Nanobody variants against a Bacillales cytoplasmic protein

A tryptophan in the C-terminal tail of the target, a cytoplasmic protein from Bacillales, stood out in the binding site because it lay against the framework of the 126-residue nanobody as well as its CDR3. The rest of the site was largely helical and rich in leucines and glutamates. Structures and outcomes alike were computed rather than measured, with each effect drawn from a comparison of predicted interfaces.

Target sequence: MKKFIELIIGDLESKKEYKAFMKKVNSLPKDYAFVFKKIQKYMWNFGYGFGEEILTLYELFEASAAEGKHVLDVTGEDVAAFADELMALSKLDGESECIVEQQVKIWTNKQ

Starting nanobody: QVQLQESGGGLVQPGSSLRLSCAASGFPFSYMSMHWVRQAPGKGPEWVSIIKGKSGNTNYATSVKGRFSISRDNPSKTLYLQMNSLRPEDSAVYYCARLVGGSLRLLLISGGFNYRGQGTQVTVSS

In silico complex, binder last:
């Protein structure tokens, strides 16, 4: 119980960051916030809590909402399949130079 | 909002050491995997190293393994690259980067949430 909480949230600074993060999520348009929380709950059942995957999801939703896209245009209609893709991100440890080099080539448009 | 700024580069002789720093802000640094990427004149970007946010696990390109060491200080939101036994082929602009993993759907939809700083020049020359 305490160990599970520590794995998900960690120390006191992480709890503060999580609370601030959830305020950002609640500030998304209602459809995005609703779907975000559904994805978060789904991923929790597989042991994925506050971390890189959820933070990446927020950034994607924030940008997509600002562009005026509907949330299902972002996730597709199979939201669970989309969530499975997010969880796959944590399986990548920068393991092969080829995969990481492909990622680096697309980053040149961000600065 | 995401900001990354590299420093610590310079002109050094072969066999020298340098330590690069990267100041990060605008995101929960301690949870995010961070990378070093370098680009030599006339070449494409080359991945150098990763450090995972949660596990702290590290990995390196074969060309630098055993010579370079990546580390982070989460309280100060700073990423480091210790470079030892420098060679002329290590000369490049070095970038710290936040890279999204290999999910094609996220990359295609978002146009990529990959971030880097402006870079710091490392020149290894006699």
């Amino acid at each position: 119980m305490k160990k599970f909480i520590e794995l998900i949230i960690g120390d006191l600074e992480s709890k503060k960051e999580y609370k601030a993060f959830m305020k950002k999520v609640n500030s998304l348009p209602k459809d995005y916030a609703f779907v975000f929380k559904k994805i978060q709950k789904y991923m929790w059942n597989f042991g994925y809590g506050f971390g890189e995957e959820i933070l990446t999801l927020y950034e994607l939703f924030e940008a997509s909402a600002a562009e005026g896209k509907h949330v299902l245009d972002v996730t597709g209609e199979d939201v669970a399949a989309f969530a499975d893709e997010l969880m796959a991100l944590s399986k990548l440890d920068g393991e092969s130079e080829c995969i990481v080099e492909q990622q680096v080539k697309i980053w040149t448009n961000k600065q | 909002q995401v900001q990354l700024q590299e420093s610590g580069g310079g002109l050094v002789q072969p066999g020298s050491s340098l330590r690069l720093s990267c100041a990060a802000s605008g995101f929960p640094f301690s949870y995010m995997s961070m990378h070093w990427v370098r680009q030599a004149p006339g070449k494409g970007p080359e991945w150098v190293s990763i450090i995972k946010g949660k596990s702290g696990n590290t990995n390196y390109a074969t060309s630098v393994k055993g010579r370079f060491s990546i580390s982070r200080d989460n309280p100060s939101k700073t990423l480091y690259l210790q470079m030892n036994s420098l060679r002329p082929e290590d000369s490049a602009v070095y970038y710290c980067a936040r890279l999204v993993g290999g999910s094609l759907r996220l990359l295609l939809i978002s146009g990529g949430f990959n971030y880097r700083g402006q870079g710091t020049q490392v020149t290894v020359s006699s």

Residues are numbered sequentially along each chain, not by an antibody scheme. At the start, the binder's CDR1 covered target Phe50, Glu52 and Leu55, and CDR2 met target Leu92 and Asp93. CDR3 spread from target Glu59 and Leu60 across Phe82, Glu85 and Leu89 to the tryptophan, Trp107. Each variant was made from the template, meaning the best design so far, and compared with it.

The binder with Gly112→Val was predicted to be about as strong a hit as the template. This CDR3 glycine had only grazed target Lys110, and valine found no lasting partner. The added side chain seemed to be tolerated without being used, and glycine stayed.

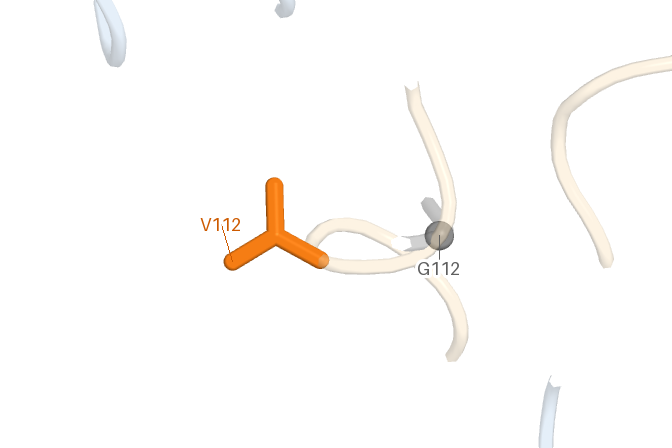
Gly112→Val is shown with the old residue in gray and the new in orange, while target residues, blue in other close-ups, are too distant to be drawn. Here and below, any dashes link polar atoms that lie close in one sampled model; the description keeps to bonds found in a majority of the models.

The Val100→Asn change hurt predicted binding and was dropped. The binder's Val100, in CDR3, had lightly brushed target Thr56, Leu89 and Gln103. With asparagine, the nanobody could not be placed reliably on the target, so there were no new contacts to read. A polar amide may suit this partly nonpolar spot poorly, or valine may support the loop's shape, but such faint contacts did not settle the cause.

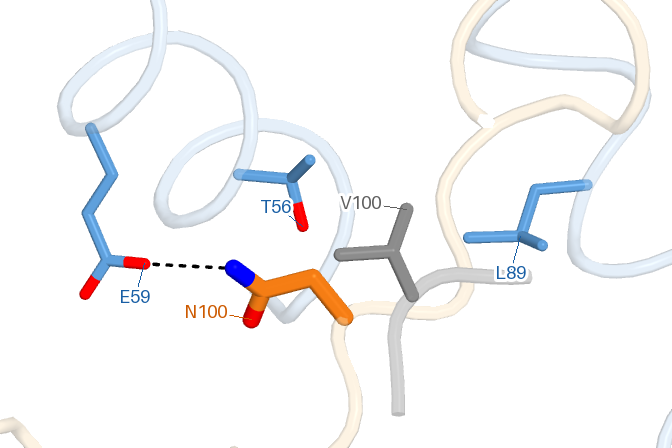
Val100→Asn is shown with target Thr56, Glu59 and Leu89.

The Arg98→Asn variant was set against the template, and its modelled binding was inferior. Arg98, at the base of the binder's CDR3, had formed a salt bridge with target Glu59, whereas the variant gave no dependable bound arrangement. Asparagine is shorter and uncharged, so loss of that pairing was a likely cause. Arginine was retained.

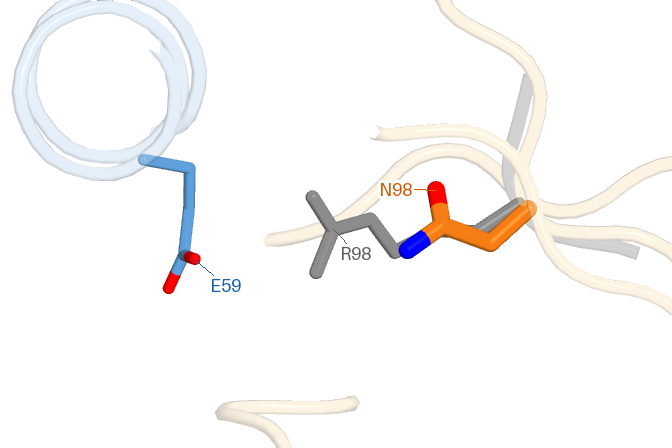
Arg98→Asn is shown beside target Glu59.

The binder with Met32→Phe was a stronger predicted hit than the template. In this CDR1 position, methionine and phenylalanine both rested against target Glu52 and Leu55. Since the partners were the same, the gain may have come from fit: a broad, rigid ring can cover a leucine and the carbon stem of a glutamate while giving up less freedom than methionine does. This variant became the template.

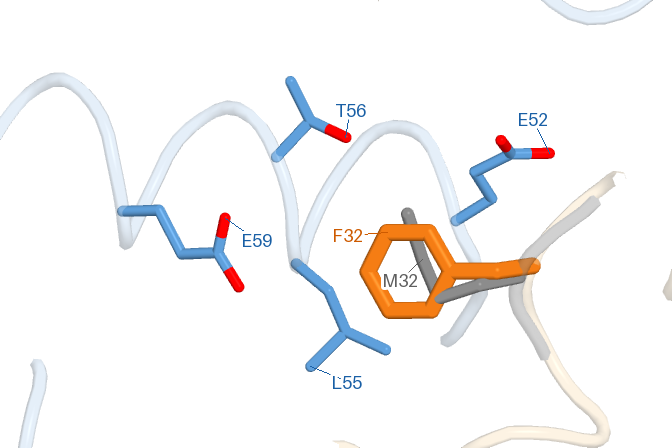
Met32→Phe is shown among target Glu52, Leu55, Thr56 and Glu59.

The Ile109→Val change was neutral for computed binding. The CDR3 side chain leaned on target Leu60 both before and after. Valine keeps isoleucine's branched, hydrophobic shape with one carbon fewer, and that carbon apparently added little here. The template kept isoleucine.

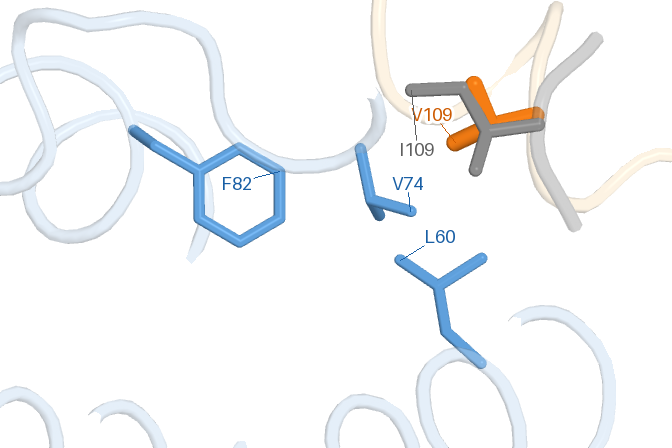
Ile109→Val is shown with target Leu60, Val74 and Phe82.

Compared with the template, the Pro28→Leu variant was superior in predicted binding. Proline, in CDR1, had touched target Leu55, and leucine held that contact while also reaching target Glu17. Its longer side chain probably widened the packed surface, though releasing proline's constraint on the backbone could also have contributed. Leu28 joined Phe32 in the template.

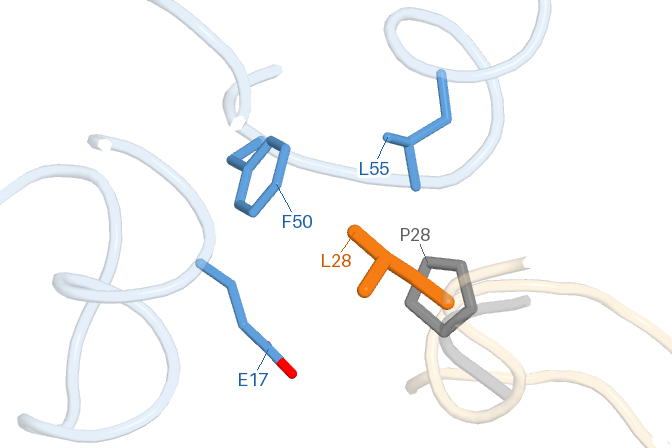
Pro28→Leu is shown with target Glu17, Phe50 and Leu55.

The binder with Tyr31→Phe was expected to be a weaker hit than the template. The CDR1 tyrosine had hydrogen-bonded to target Ser14 and Glu17 while lying against Phe50 and Leu55. Phenylalanine preserved that packing and added target Gly51, but it has no hydroxyl and lost the hydrogen bonds. This suggested that the polar tip mattered beyond what the ring supplied, and tyrosine stayed.

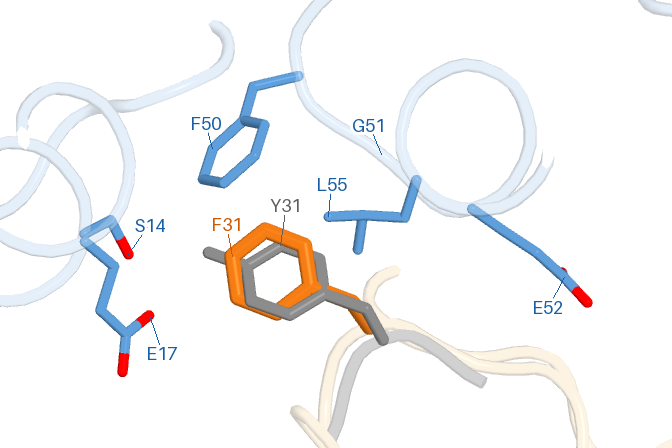
Tyr31→Phe is shown with target Ser14, Glu17, Phe50, Gly51, Glu52 and Leu55.

The Lys52→Arg change made no clear difference to modelled binding. In the template, this CDR2 lysine only skimmed target Ser90, Leu92 and Asp93. Arginine settled against Leu92, and elsewhere binder Tyr115 gained contact with target Lys110. Either long, positive side chain appeared adequate beside this loop, and the change was not carried forward.

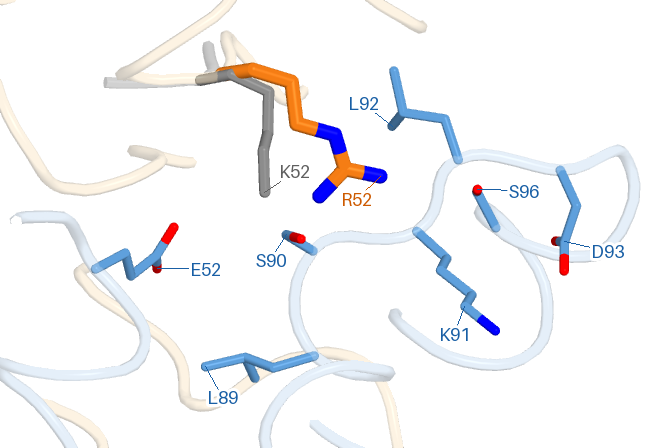
Lys52→Arg is shown with target Glu52, the stretch from Leu89 to Asp93, and Ser96.

The Lys54→Arg variant was indistinguishable from the template in predicted binding. Lysine, also in CDR2, had made only glancing contact with target Phe50, whereas arginine donated a hydrogen bond to that residue's backbone. Such a bond may do little more than replace one to water, which could explain the lack of benefit. Lysine remained.

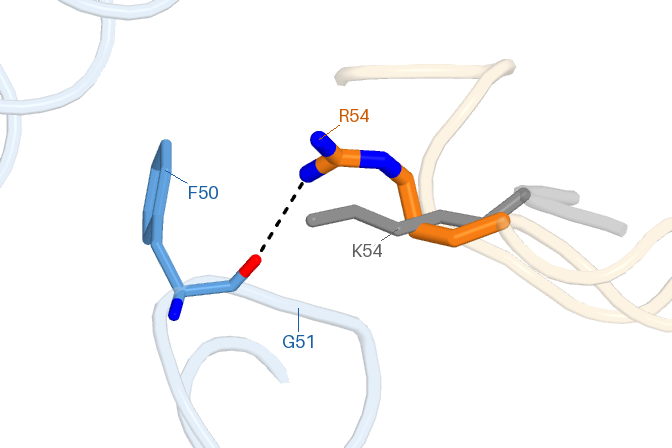
Lys54→Arg is shown beside target Phe50 and Gly51.

The binder with Ser55→Thr was computed to be a hit comparable to the template. Neither small hydroxyl side chain held a persistent contact with the target from this CDR2 position. Elsewhere, binder Leu106 lost its contact with target Leu86, at no evident cost. The template was left as it was.

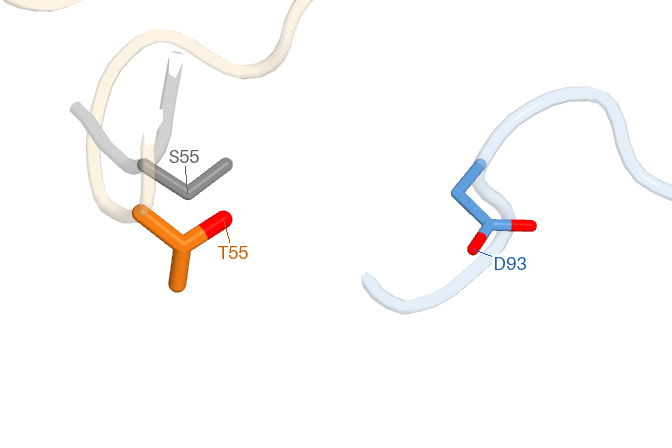
Ser55→Thr is shown near target Asp93.

The Gly102→Ile change neither helped nor hurt predicted binding. The CDR3 glycine had scarcely reached target Leu89, while isoleucine lay against it and made a backbone hydrogen bond to target Gln103. Binder Asn59 also gained a hydrogen bond to the backbone of target Asp93, and the backbones of binder Gly112 and Phe113 bonded to target Thr108. These additions left the level outcome unexplained, and glycine was kept.

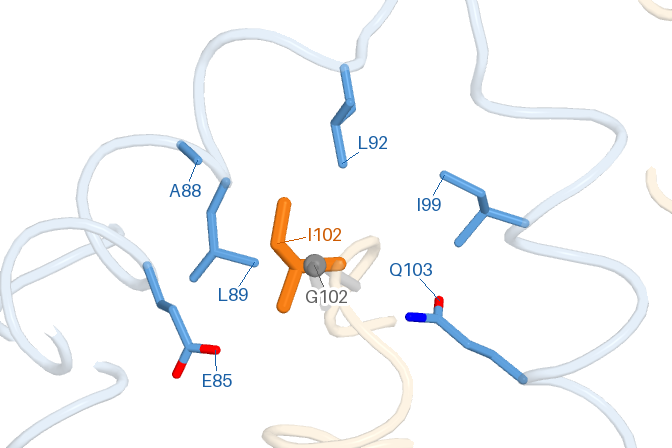
Gly102→Ile is shown with target Glu85, Ala88, Leu89, Leu92, Ile99 and Gln103.

When the Leu106→Asp variant was set against the template, its computed binding was much the same. The CDR3 leucine had sat on a hydrophobic patch of target Phe82, Leu86 and Leu89, and the charged aspartate kept no stable contact. However, binder Leu104 now met target Glu85 and Leu86, and binder Ile50 met target Asp93. The loop may have compensated by presenting a nearby leucine instead. The change was not adopted.

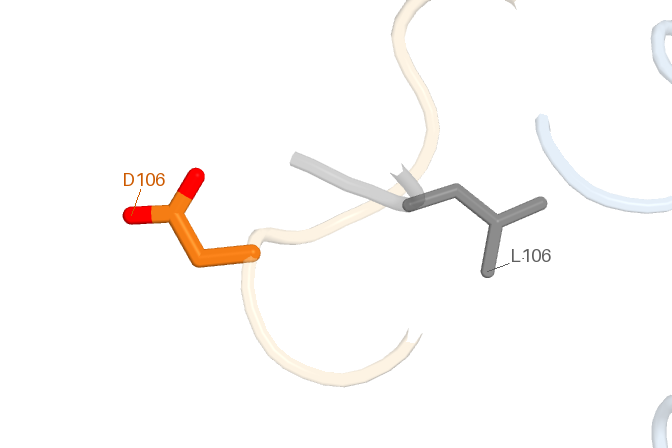
Leu106→Asp is shown with the old binder laid onto the new pose and no target residue near enough to be drawn.

The binder with Leu107→Ile was a predicted hit on a par with the template. This CDR3 side chain exchanged contact with target Ile106 for contact with Gln103, about a turn away on the same helix. The two isomers seemed to find similarly useful surfaces, and leucine stayed.

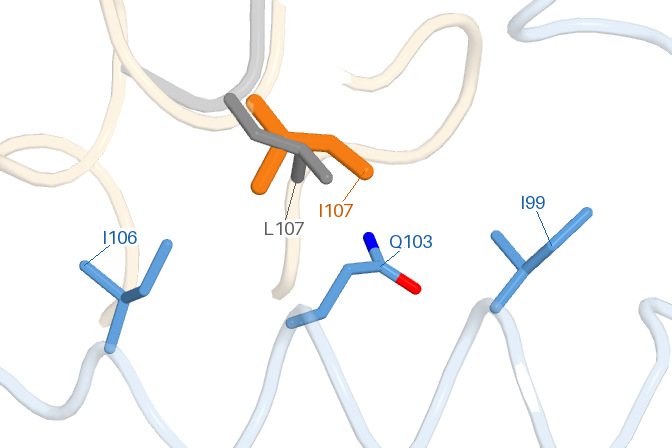
Leu107→Ile is shown with target Ile99, Gln103 and Ile106.

The Gly102→Tyr change was neutral for modelled binding. Where glycine had been at the fringe of target Leu89, tyrosine lay across both Leu86 and Leu89. Taken with the isoleucine variant, this suggested that the position had room for a large side chain but drew no net benefit from one. Glycine again remained.

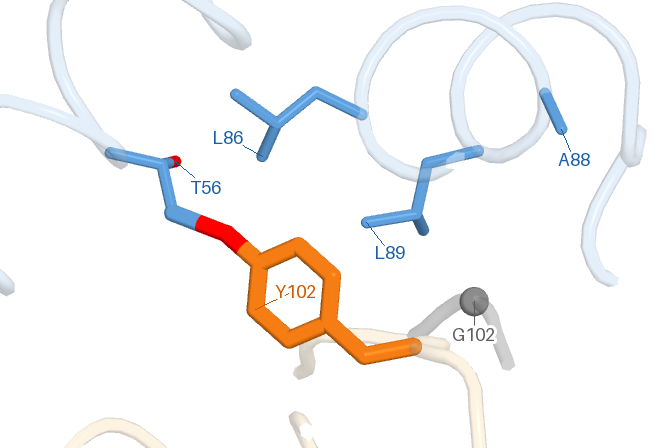
Gly102→Tyr is shown with target Thr56, Leu86, Ala88 and Leu89.

Against the template, the Tyr31→Asn variant was inferior in expected binding and was set aside. Asparagine still touched target Leu55, hydrogen-bonded to the backbone of Phe50 and paired backbone to backbone with Glu52, while binder Leu106 gained contact with target Glu85. Gone were tyrosine's bonds to target Ser14 and Glu17 and its packing against Phe50. Phenylalanine had lost the same bonds, so the position appeared to need a polar group held at tyrosine's reach.

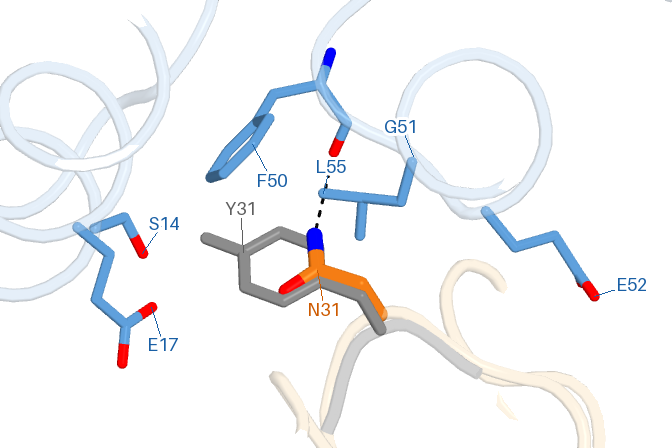
Tyr31→Asn is shown with target Ser14, Glu17, Phe50, Gly51, Glu52 and Leu55.

The binder with Phe113→Met was predicted to be a stronger hit than the template. The CDR3 phenylalanine had rested on target Glu59, Leu60 and Ala63. Methionine kept Glu59 and Leu60 but traded Ala63 for Thr56, shifting its footprint along the helix. A slender, flexible chain may follow this surface more closely than a flat ring. The change was carried forward.

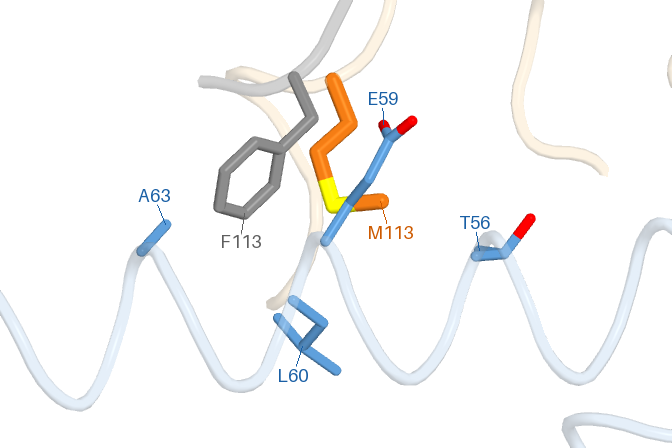
Phe113→Met is shown with target Thr56, Glu59, Leu60 and Ala63.

The best design overall was Pro28→Leu/Met32→Phe/Phe113→Met. It ranked far above the starting nanobody in predicted binding, although confidence in its modelled interface was only moderate.

Final nanobody: QVQLQESGGGLVQPGSSLRLSCAASGFLFSYFSMHWVRQAPGKGPEWVSIIKGKSGNTNYATSVKGRFSISRDNPSKTLYLQMNSLRPEDSAVYYCARLVGGSLRLLLISGGMNYRGQGTQVTVSS

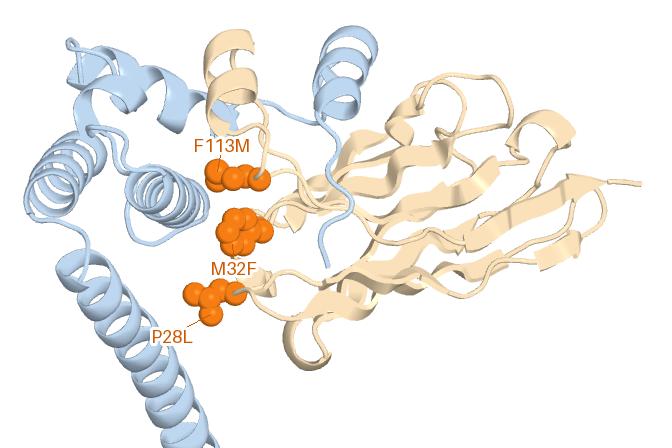
The whole final complex is shown with the target in pale blue, the binder in pale orange and the side chains that differ from the start as orange spheres.

For this target, the predictions favored a CDR1 that surrounded target Leu55 with large side chains: leucine at binder position 28, tyrosine at 31 with its hydroxyl reaching target Glu17, and phenylalanine at 32. Along the same target helix, they favored a CDR3 with arginine at 98 to pair with target Glu59, valine at 100, and flexible methionine at 113 against target Thr56 and Leu60. Phenylalanine outranked methionine at 32 and the reverse held at 113, so local shape seemed to count for more than aromatic character.

The final model also had binder Ser33 hydrogen-bonded to target Glu52, binder Ser103 and Arg105 engaging target Glu85, and binder Val37, Ala97, Leu99 and Arg116 around target Trp107, but these positions were never varied. The changes tried at binder positions 52, 54, 55, 102, 106, 107, 109 and 112 made little difference, even when they added contacts. What the predictions disfavored was removing the hydroxyl or the reach of binder Tyr31, and putting asparagine in place of the charged Arg98 or the nonpolar Val100 of its CDR3.